# Design review: a nanobody against a Rhipicephalus MATH domain protein

The target is a TRAF1-6 MATH domain-containing protein from the tick genus Rhipicephalus, possibly represented here by a single domain. The binder is a 119-residue nanobody.

Target sequence: MFPGPYRAASKAGVFIGMLAFYDIYAKHELLTKDSDLEYIAVHGTVGGYAIYVDCWLQREDNGEDTVHFSPRLCGGEWDHYLQWPFSKKITVIVTHLTNSEKDIRLPMKEVSGHDYIKKPDSASCNLPVDSEDVKWKDLELNGFIVNKTLYVNIEFE

Starting nanobody: EVQLVESGGGLVQPGGSLRLSCAASGRTSRIRWMGWFRQAPGQEREFVALIFRSDSSPDYSDSAKGRFTISRDNAKNTVYLQMNSLKPEDTGVYFCAAQLVRRSKFLYWGQGTQVTVSS

Modelled complex:
């Protein structure tokens, strides 16, 4: 087992947080022709913002498996002290534990629209935005999955 | 693709209750959330409530909070909207909606069920 190295913020004023998606092989094994979407959901905090991130595992029509991420802002205990509407750029960094040059940066498309950036209610989450896809084979063959776990860092701005 | 079928609409007096149901069929494994919108005559459809498949977390409009409860039965691919303390302004056609993963700009819609609140 490797320690999951954290990533430093890319510059001053940027927030970053690490999330781990445990037991990802168990979810990947559930993909079938008739059940072609599986997920792992993880909660976290970045810069005081509560977030919920789904890691989606998908079987495409051509039989190739892909992965993408859907972060969404959720009600958090610090919301009264944070800036709303949300104004930061979100990047998912698929984290390579032994070689940071292999990290895959997945910036979210422009996050705008009230239902994505509003202050959430205390027991609610906003609508998610989707990342671009990454091929499952690329994650598996290039050593991104360590001890059945995929690590990402979520970067705000 | 998915198909959505609503039921449970009707006529009710102010202060009364109704329970709406929406059953999903088809490629239901792709559903990210299901929910309800409503439309009064001459008005745009407005959001009422939704519930996410992944963690059953709900979201409500301001007008629905405290009076309406959305819930989900995973085994039946069905969502319910319990509407209490109904007011005449709740009158309209209630549409079930679903969003699928990777089709976030498109919603799938049911045919609608009429809710009428009048004395």

Residues are numbered sequentially along each chain, not by an antibody scheme. Nothing here is measured; every structure and every effect on binding is computed.

The site spans several strands and adjoining loops and helical residues. The target's Leu37, Tyr39, Trp56, Leu127 and Pro128 offer surfaces for packing, amid the acidic Asp36, Glu60, Asp130 and Asp133 and the basic Arg72 and Lys118. At the start, the nanobody's CDR1 loop pairs with target Asp36 and Asp130, CDR2 covers Tyr39, Arg72 and Leu127, and CDR3 reaches Trp56, Glu60 and Asp133.

Each trial is compared with the working design, meaning the best so far.

## 1. I31L+S54N

The predicted verdict on I31L+S54N is a much improved binder. In CDR1, Ile31 has no stable target contact, and leucine only grazes target Leu37. In CDR2, Asn54 rests against target Tyr39 as serine does, but gives up the hydrogen bonds to Tyr39 and Arg72.

The whole nanobody shifts: its Phe37 meets target Asp115, its Asp59 pairs with target Arg72, and its Asp62 settles against target Asp121, which loses its salt bridge to binder Lys65. The gain may come from this reseating, though neither mutation can be credited alone. Both enter the working design.

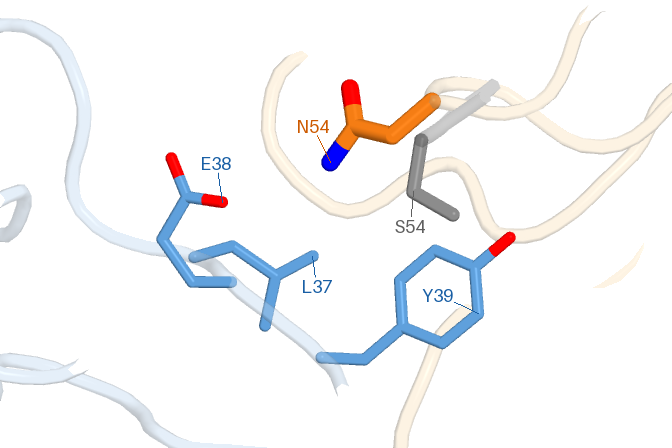
S54N near target Leu37, Glu38 and Tyr39, with the old binder laid onto the new pose, the old side chain gray, the new one orange and target residues blue. Throughout, dashed lines are the polar contacts of just the one model drawn; the description keeps to bonds found in a majority of the models.

## 2. R30Y

Where R30Y is made, predicted affinity drops sharply. Arg30 in CDR1 forms a salt bridge with target Asp36 and a hydrogen bond to the backbone of target Arg59. Tyrosine cannot supply the charge, which may contribute, but the variant cannot be placed reliably, so its contacts are unknown. Arg30 stays.

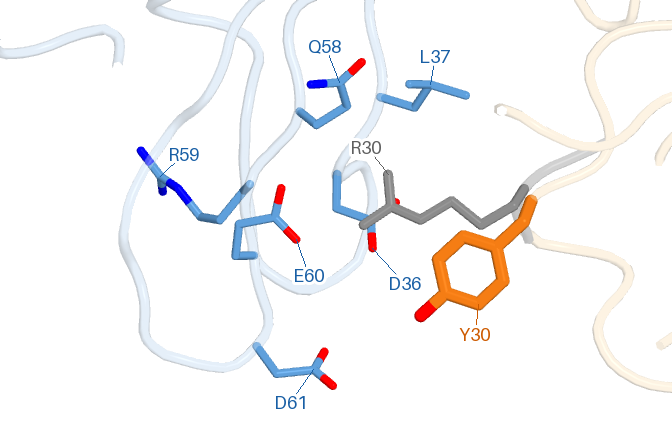
R30Y, laid onto the earlier design's pose, near target Asp36, Leu37 and Arg59.

## 3. R102G+R103E

For R102G+R103E, computed affinity falls relative to the working design. Arg102 in CDR3 lies against target Gln58 and His68, forms salt bridges with Glu60 and Asp133, and hydrogen-bonds to Thr66. Glycine loses all of these, while both mutated positions keep their backbone bonds to target Asp130.

The missing Arg102 side chain is a plausible cause, although Glu103 also brings negative charge toward an acidic region. Neither mutation is kept.

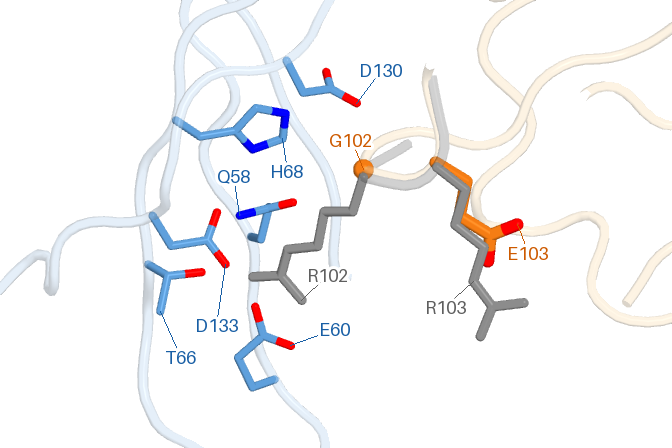
R102G+R103E with target Gln58, Glu60, Thr66, His68, Asp130 and Asp133.

## 4. R32N+N54D

Looking at R32N+N54D, the predicted binding verdict is strongly unfavorable. Arg32 in CDR1 lies against target Trp56 and Pro128 and pairs with Asp130, while binder Asn54 contacts target Tyr39. The variant has no dependable pose.

Asparagine lacks arginine's reach and charge, and aspartate adds an acid beside an aromatic ring. Either could be responsible, and both are dropped.

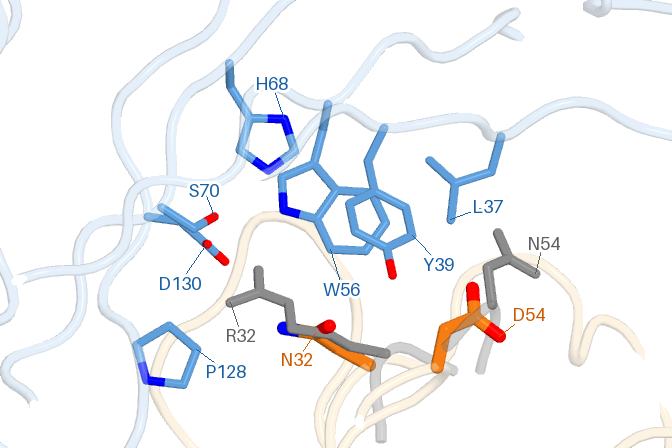
R32N+N54D with target Tyr39, Trp56, Pro128 and Asp130.

## 5. D55E+R102G

The modelled effect of D55E+R102G on binding is detrimental. Asp55 in CDR2 only brushes target Tyr39, whereas the longer glutamate forms a salt bridge with target Arg72. Gly102 bonds through its backbone to target Lys109 and Asp130, but the arginine's side-chain contacts are gone again.

Binder Asp59 also loses its bridge to target Arg72, so Glu55 may simply take over a partner without adding much. The working design is unchanged.

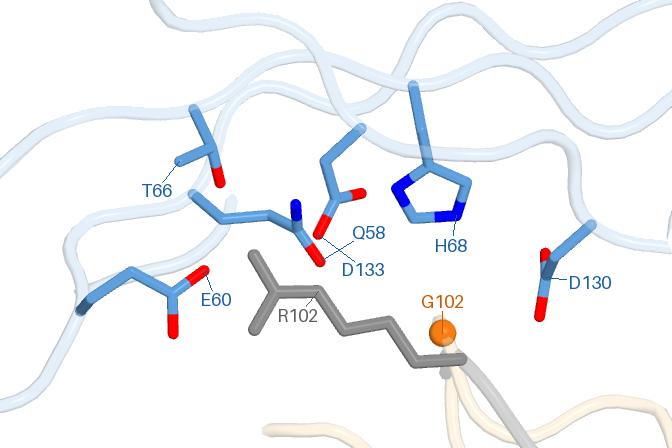
R102G with target Gln58, Glu60, Thr66, His68, Asp130 and Asp133.

## 6. S56G

The predicted verdict on S56G is a badly impaired binder. Ser56 in CDR2 has no persistent contact with the target, yet the glycine variant finds no reliable placement. The contacts do not explain this; glycine's flexibility may unsettle the loop. Serine is retained.

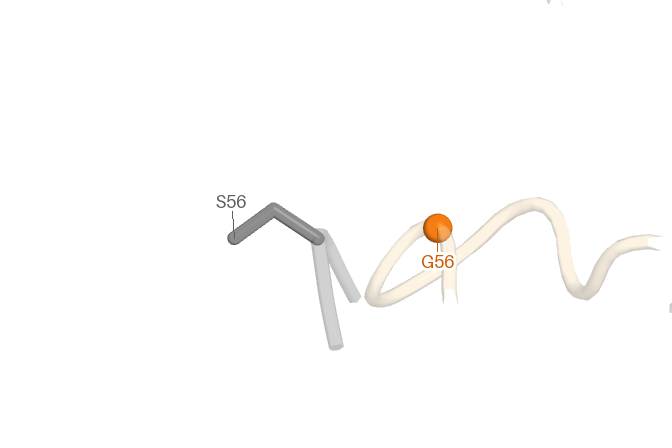
S56G, with no target residue close enough to be drawn.

## 7. S104G+L107Y

Where S104G+L107Y is made, expected affinity falls steeply. Ser104 in CDR3 sits against target Val129 and Asp130, bonds through its backbone to Tyr116 and Asp130, and offers its hydroxyl to the Asp130 backbone. Glycine retains only a faint touch on Asp130. Tyr107 contacts target Leu127, as leucine does.

CDR1 gains polar contacts, but the binder's Phe37 and Asp62 lose theirs. Loss of the serine's bonds is a likely contributor, though the bulkier tyrosine cannot be cleared. Neither is carried forward.

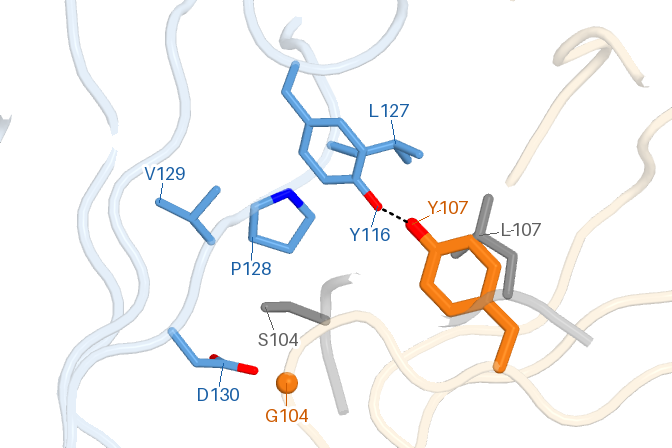
S104G+L107Y with target Tyr116, Leu127, Pro128, Val129 and Asp130.

## 8. R30K+L107K

For R30K+L107K, predicted affinity falls far below that of the working design, and the pose is uncertain. Lysine keeps the charge that Arg30 presents to target Asp36, but lacks its branched hydrogen-bonding group. At binder position 107, it puts a charge where leucine meets the nonpolar target Leu127. Either change could be costly, and both are discarded.

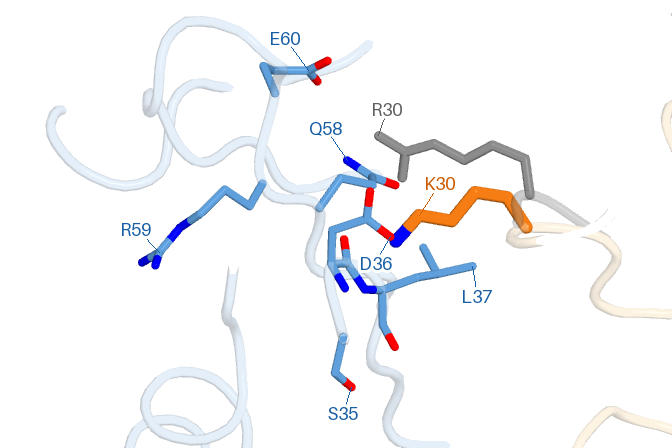
R30K, laid onto the earlier design's pose, near target Asp36, Leu37 and Arg59.

## 9. D59K

Looking at D59K, the computed binding verdict is strongly unfavorable. Asp59 in CDR2 pairs with target Arg72; lysine forfeits that bridge and lands near the similarly charged target Lys118. The pose shifts, separating binder Arg32 from target Trp56 and binder Phe37 from target Asp115.

A positive charge appears to suit this basic patch poorly, despite new CDR1 contacts with target Asp36 and Asp61. Asp59 stays.

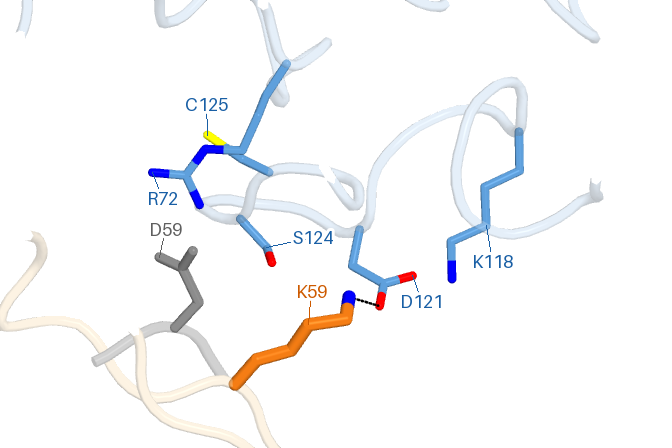
D59K with target Arg72, Lys118, Asp121, Ser124 and Cys125.

## 10. R30I

The predicted effect of R30I on binding is severely detrimental. Isoleucine trades the arginine's bonds to target Asp36 and Arg59 for a glancing contact with Leu37. A short nonpolar side chain seems to offer little at this polar spot, and the mutation is dropped.

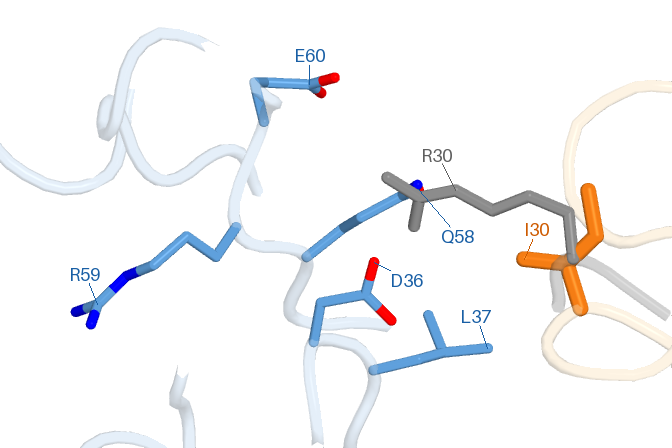
R30I with target Asp36, Leu37, Gln58, Arg59 and Glu60.

## 11. D59Q+L107W

The modelled verdict on D59Q+L107W is a greatly impaired binder. Neutral Gln59 only skims target Arg72, Cys125 and Asn126, without the salt bridge. Trp107 still contacts target Leu127, but binder Trp33 no longer does, and binder Arg32 leaves target Pro128.

Lost charge pairing, crowding by the large indole, or both may outweigh the new packing of binder Phe52 against target Tyr39 and Trp56. Neither mutation is kept.

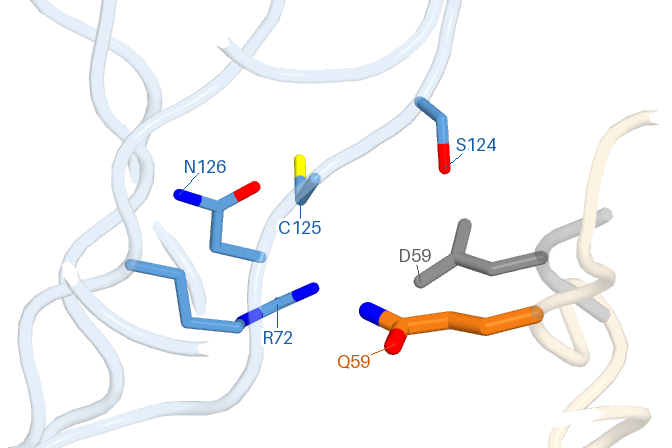
D59Q with target Arg72, Ser124, Cys125 and Asn126.

## 12. R102L+S104A

Where R102L+S104A is made, predicted affinity drops a long way. Leu102 hardly reaches target Gln58 and cannot pair with Glu60 or Asp133. Ala104 loses the serine's hydrogen bonds and just grazes target Asp130. Binder Gln99 also loses its bond to the backbone of target Pro128.

This stretch of CDR3 appears to depend on polar side chains, although the two losses cannot be separated. The working design stands.

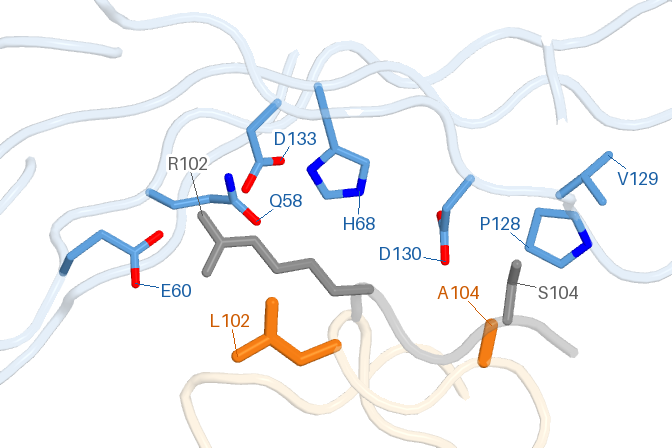
R102L+S104A with target Gln58, Glu60, Val129, Asp130 and Asp133.

## 13. F52Y

For F52Y, predicted affinity rises far above that of the working design. Phe52 in CDR2 already rests against target Arg72. Tyrosine keeps that contact, adds a hydrogen bond to Arg72 and packs against target Tyr39. Elsewhere, binder Asp62 gains a backbone bond to target Asp121.

The added hydroxyl is the only chemical change, and it probably helps by finding a polar partner while the ring's packing is preserved. F52Y joins the working design.

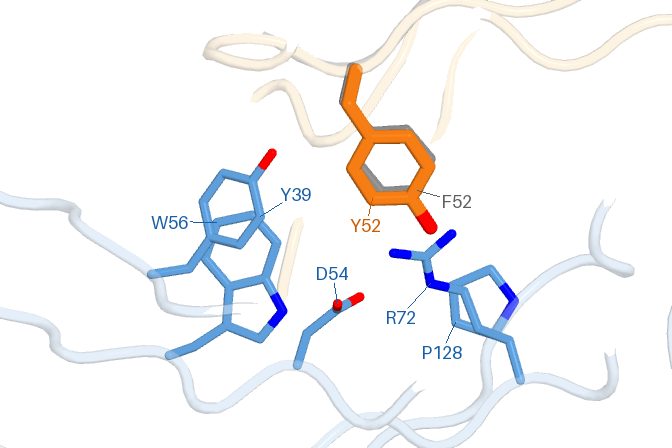
F52Y with target Tyr39, Asp54, Trp56, Arg72 and Pro128.

## 14. R30Y+K105G

Looking at R30Y+K105G, the predicted binding verdict is about neutral. Tyr30 gives up the salt bridge to target Asp36 and the bond to Arg59, but hydrogen-bonds to Asp36 and lies against Asp36, Leu37 and Gln58. In CDR3, Lys105 lightly touches target Glu110 and Tyr116, and glycine is similarly marginal beside Val111 and Tyr116. With no clear gain, the pair is not adopted.

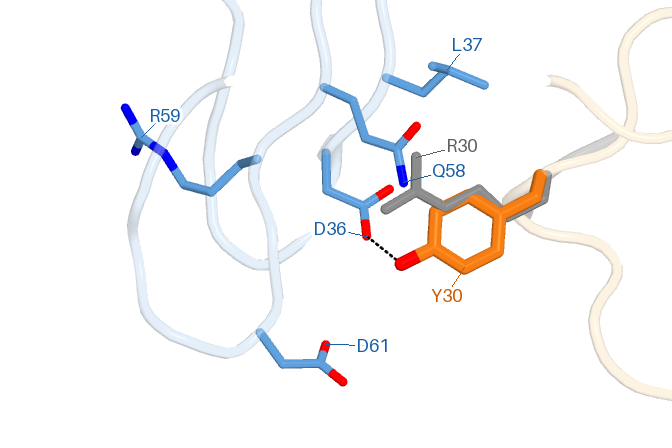
R30Y with target Asp36, Leu37, Gln58, Arg59 and Asp61.

## 15. R30Y

The computed effect of R30Y alone, now with Tyr52 present, is strongly detrimental to binding. Tyr30 contacts target Asp36 and Leu37 but replaces none of the arginine's polar bonds. Binder Tyr52 also leaves target Tyr39, and binder Arg53 leaves target Leu37.

This variant differs from the previous one only at position 105, so K105G appears to offset the cost of Tyr30. The faint contacts at 105 do not explain how. Arg30 is retained.

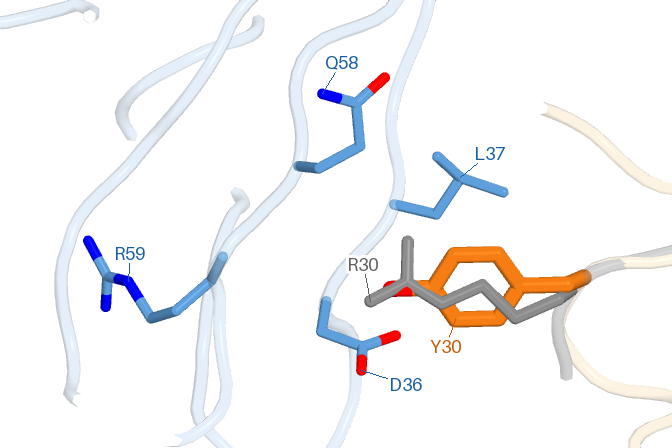
R30Y with target Asp36, Leu37, Gln58 and Arg59.

## 16. R30G

The predicted verdict on R30G is a much weaker binder. Glycine makes no lasting target contact, and binder Arg102 exchanges packing against target Gln58 for a hydrogen bond. The unreplaced bonds to target Asp36 and Arg59 are the likeliest cause, and the mutation is dropped.

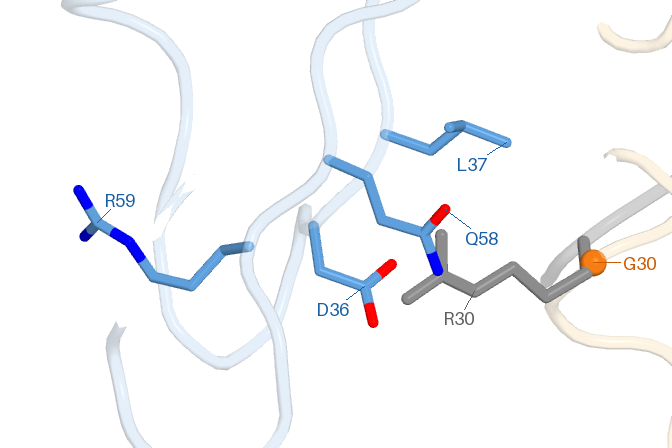
R30G with target Asp36, Leu37, Gln58 and Arg59.

## The resulting design

The best design overall carries I31L+S54N+F52Y. It is predicted to bind far better than the starting nanobody, and its interface is modelled with confidence.

Final nanobody: EVQLVESGGGLVQPGGSLRLSCAASGRTSRLRWMGWFRQAPGQEREFVALIYRNDSSPDYSDSAKGRFTISRDNAKNTVYLQMNSLKPEDTGVYFCAAQLVRRSKFLYWGQGTQVTVSS

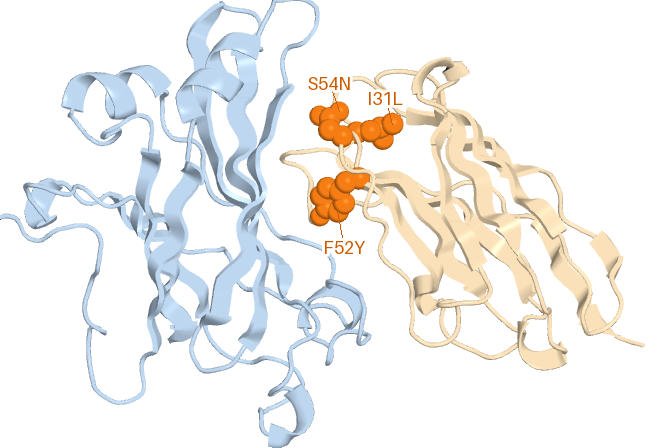
The whole final complex, with the target pale blue, the binder pale orange and the side chains changed by I31L+S54N+F52Y as orange spheres.

## What this target wants from a binder

The predictions favor tyrosine at binder position 52, packing against target Tyr39 and Arg72 and hydrogen-bonding to the latter. Leu31 and Asn54 are favored as a pair.

They also favor arginines facing the target's acids: binder Arg30 at Asp36, Arg32 at Asp130, and Arg102 at Glu60 and Asp133. The evidence is firmest for Arg30, since the others change only alongside a second mutation. Near the target's basic patch, aspartate is preferred at binder position 59, although in the final model it contacts target Ser124 and the Cys125 backbone rather than Arg72.

Along target residues 127 to 130, the models support a small hydrogen-bonding serine at binder position 104, with binder Trp33 and Leu107 covering target Leu127. Binder Val101 supplies nonpolar packing against target Leu37 and Trp56. These preferences rest on contacts or paired mutations only.

The predictions argue against lysine at binder position 59, glycine at 56, and replacing Arg30 on its own. They also caution against removing the polar side chains at 102 and 104, or adding bulk or charge at 107.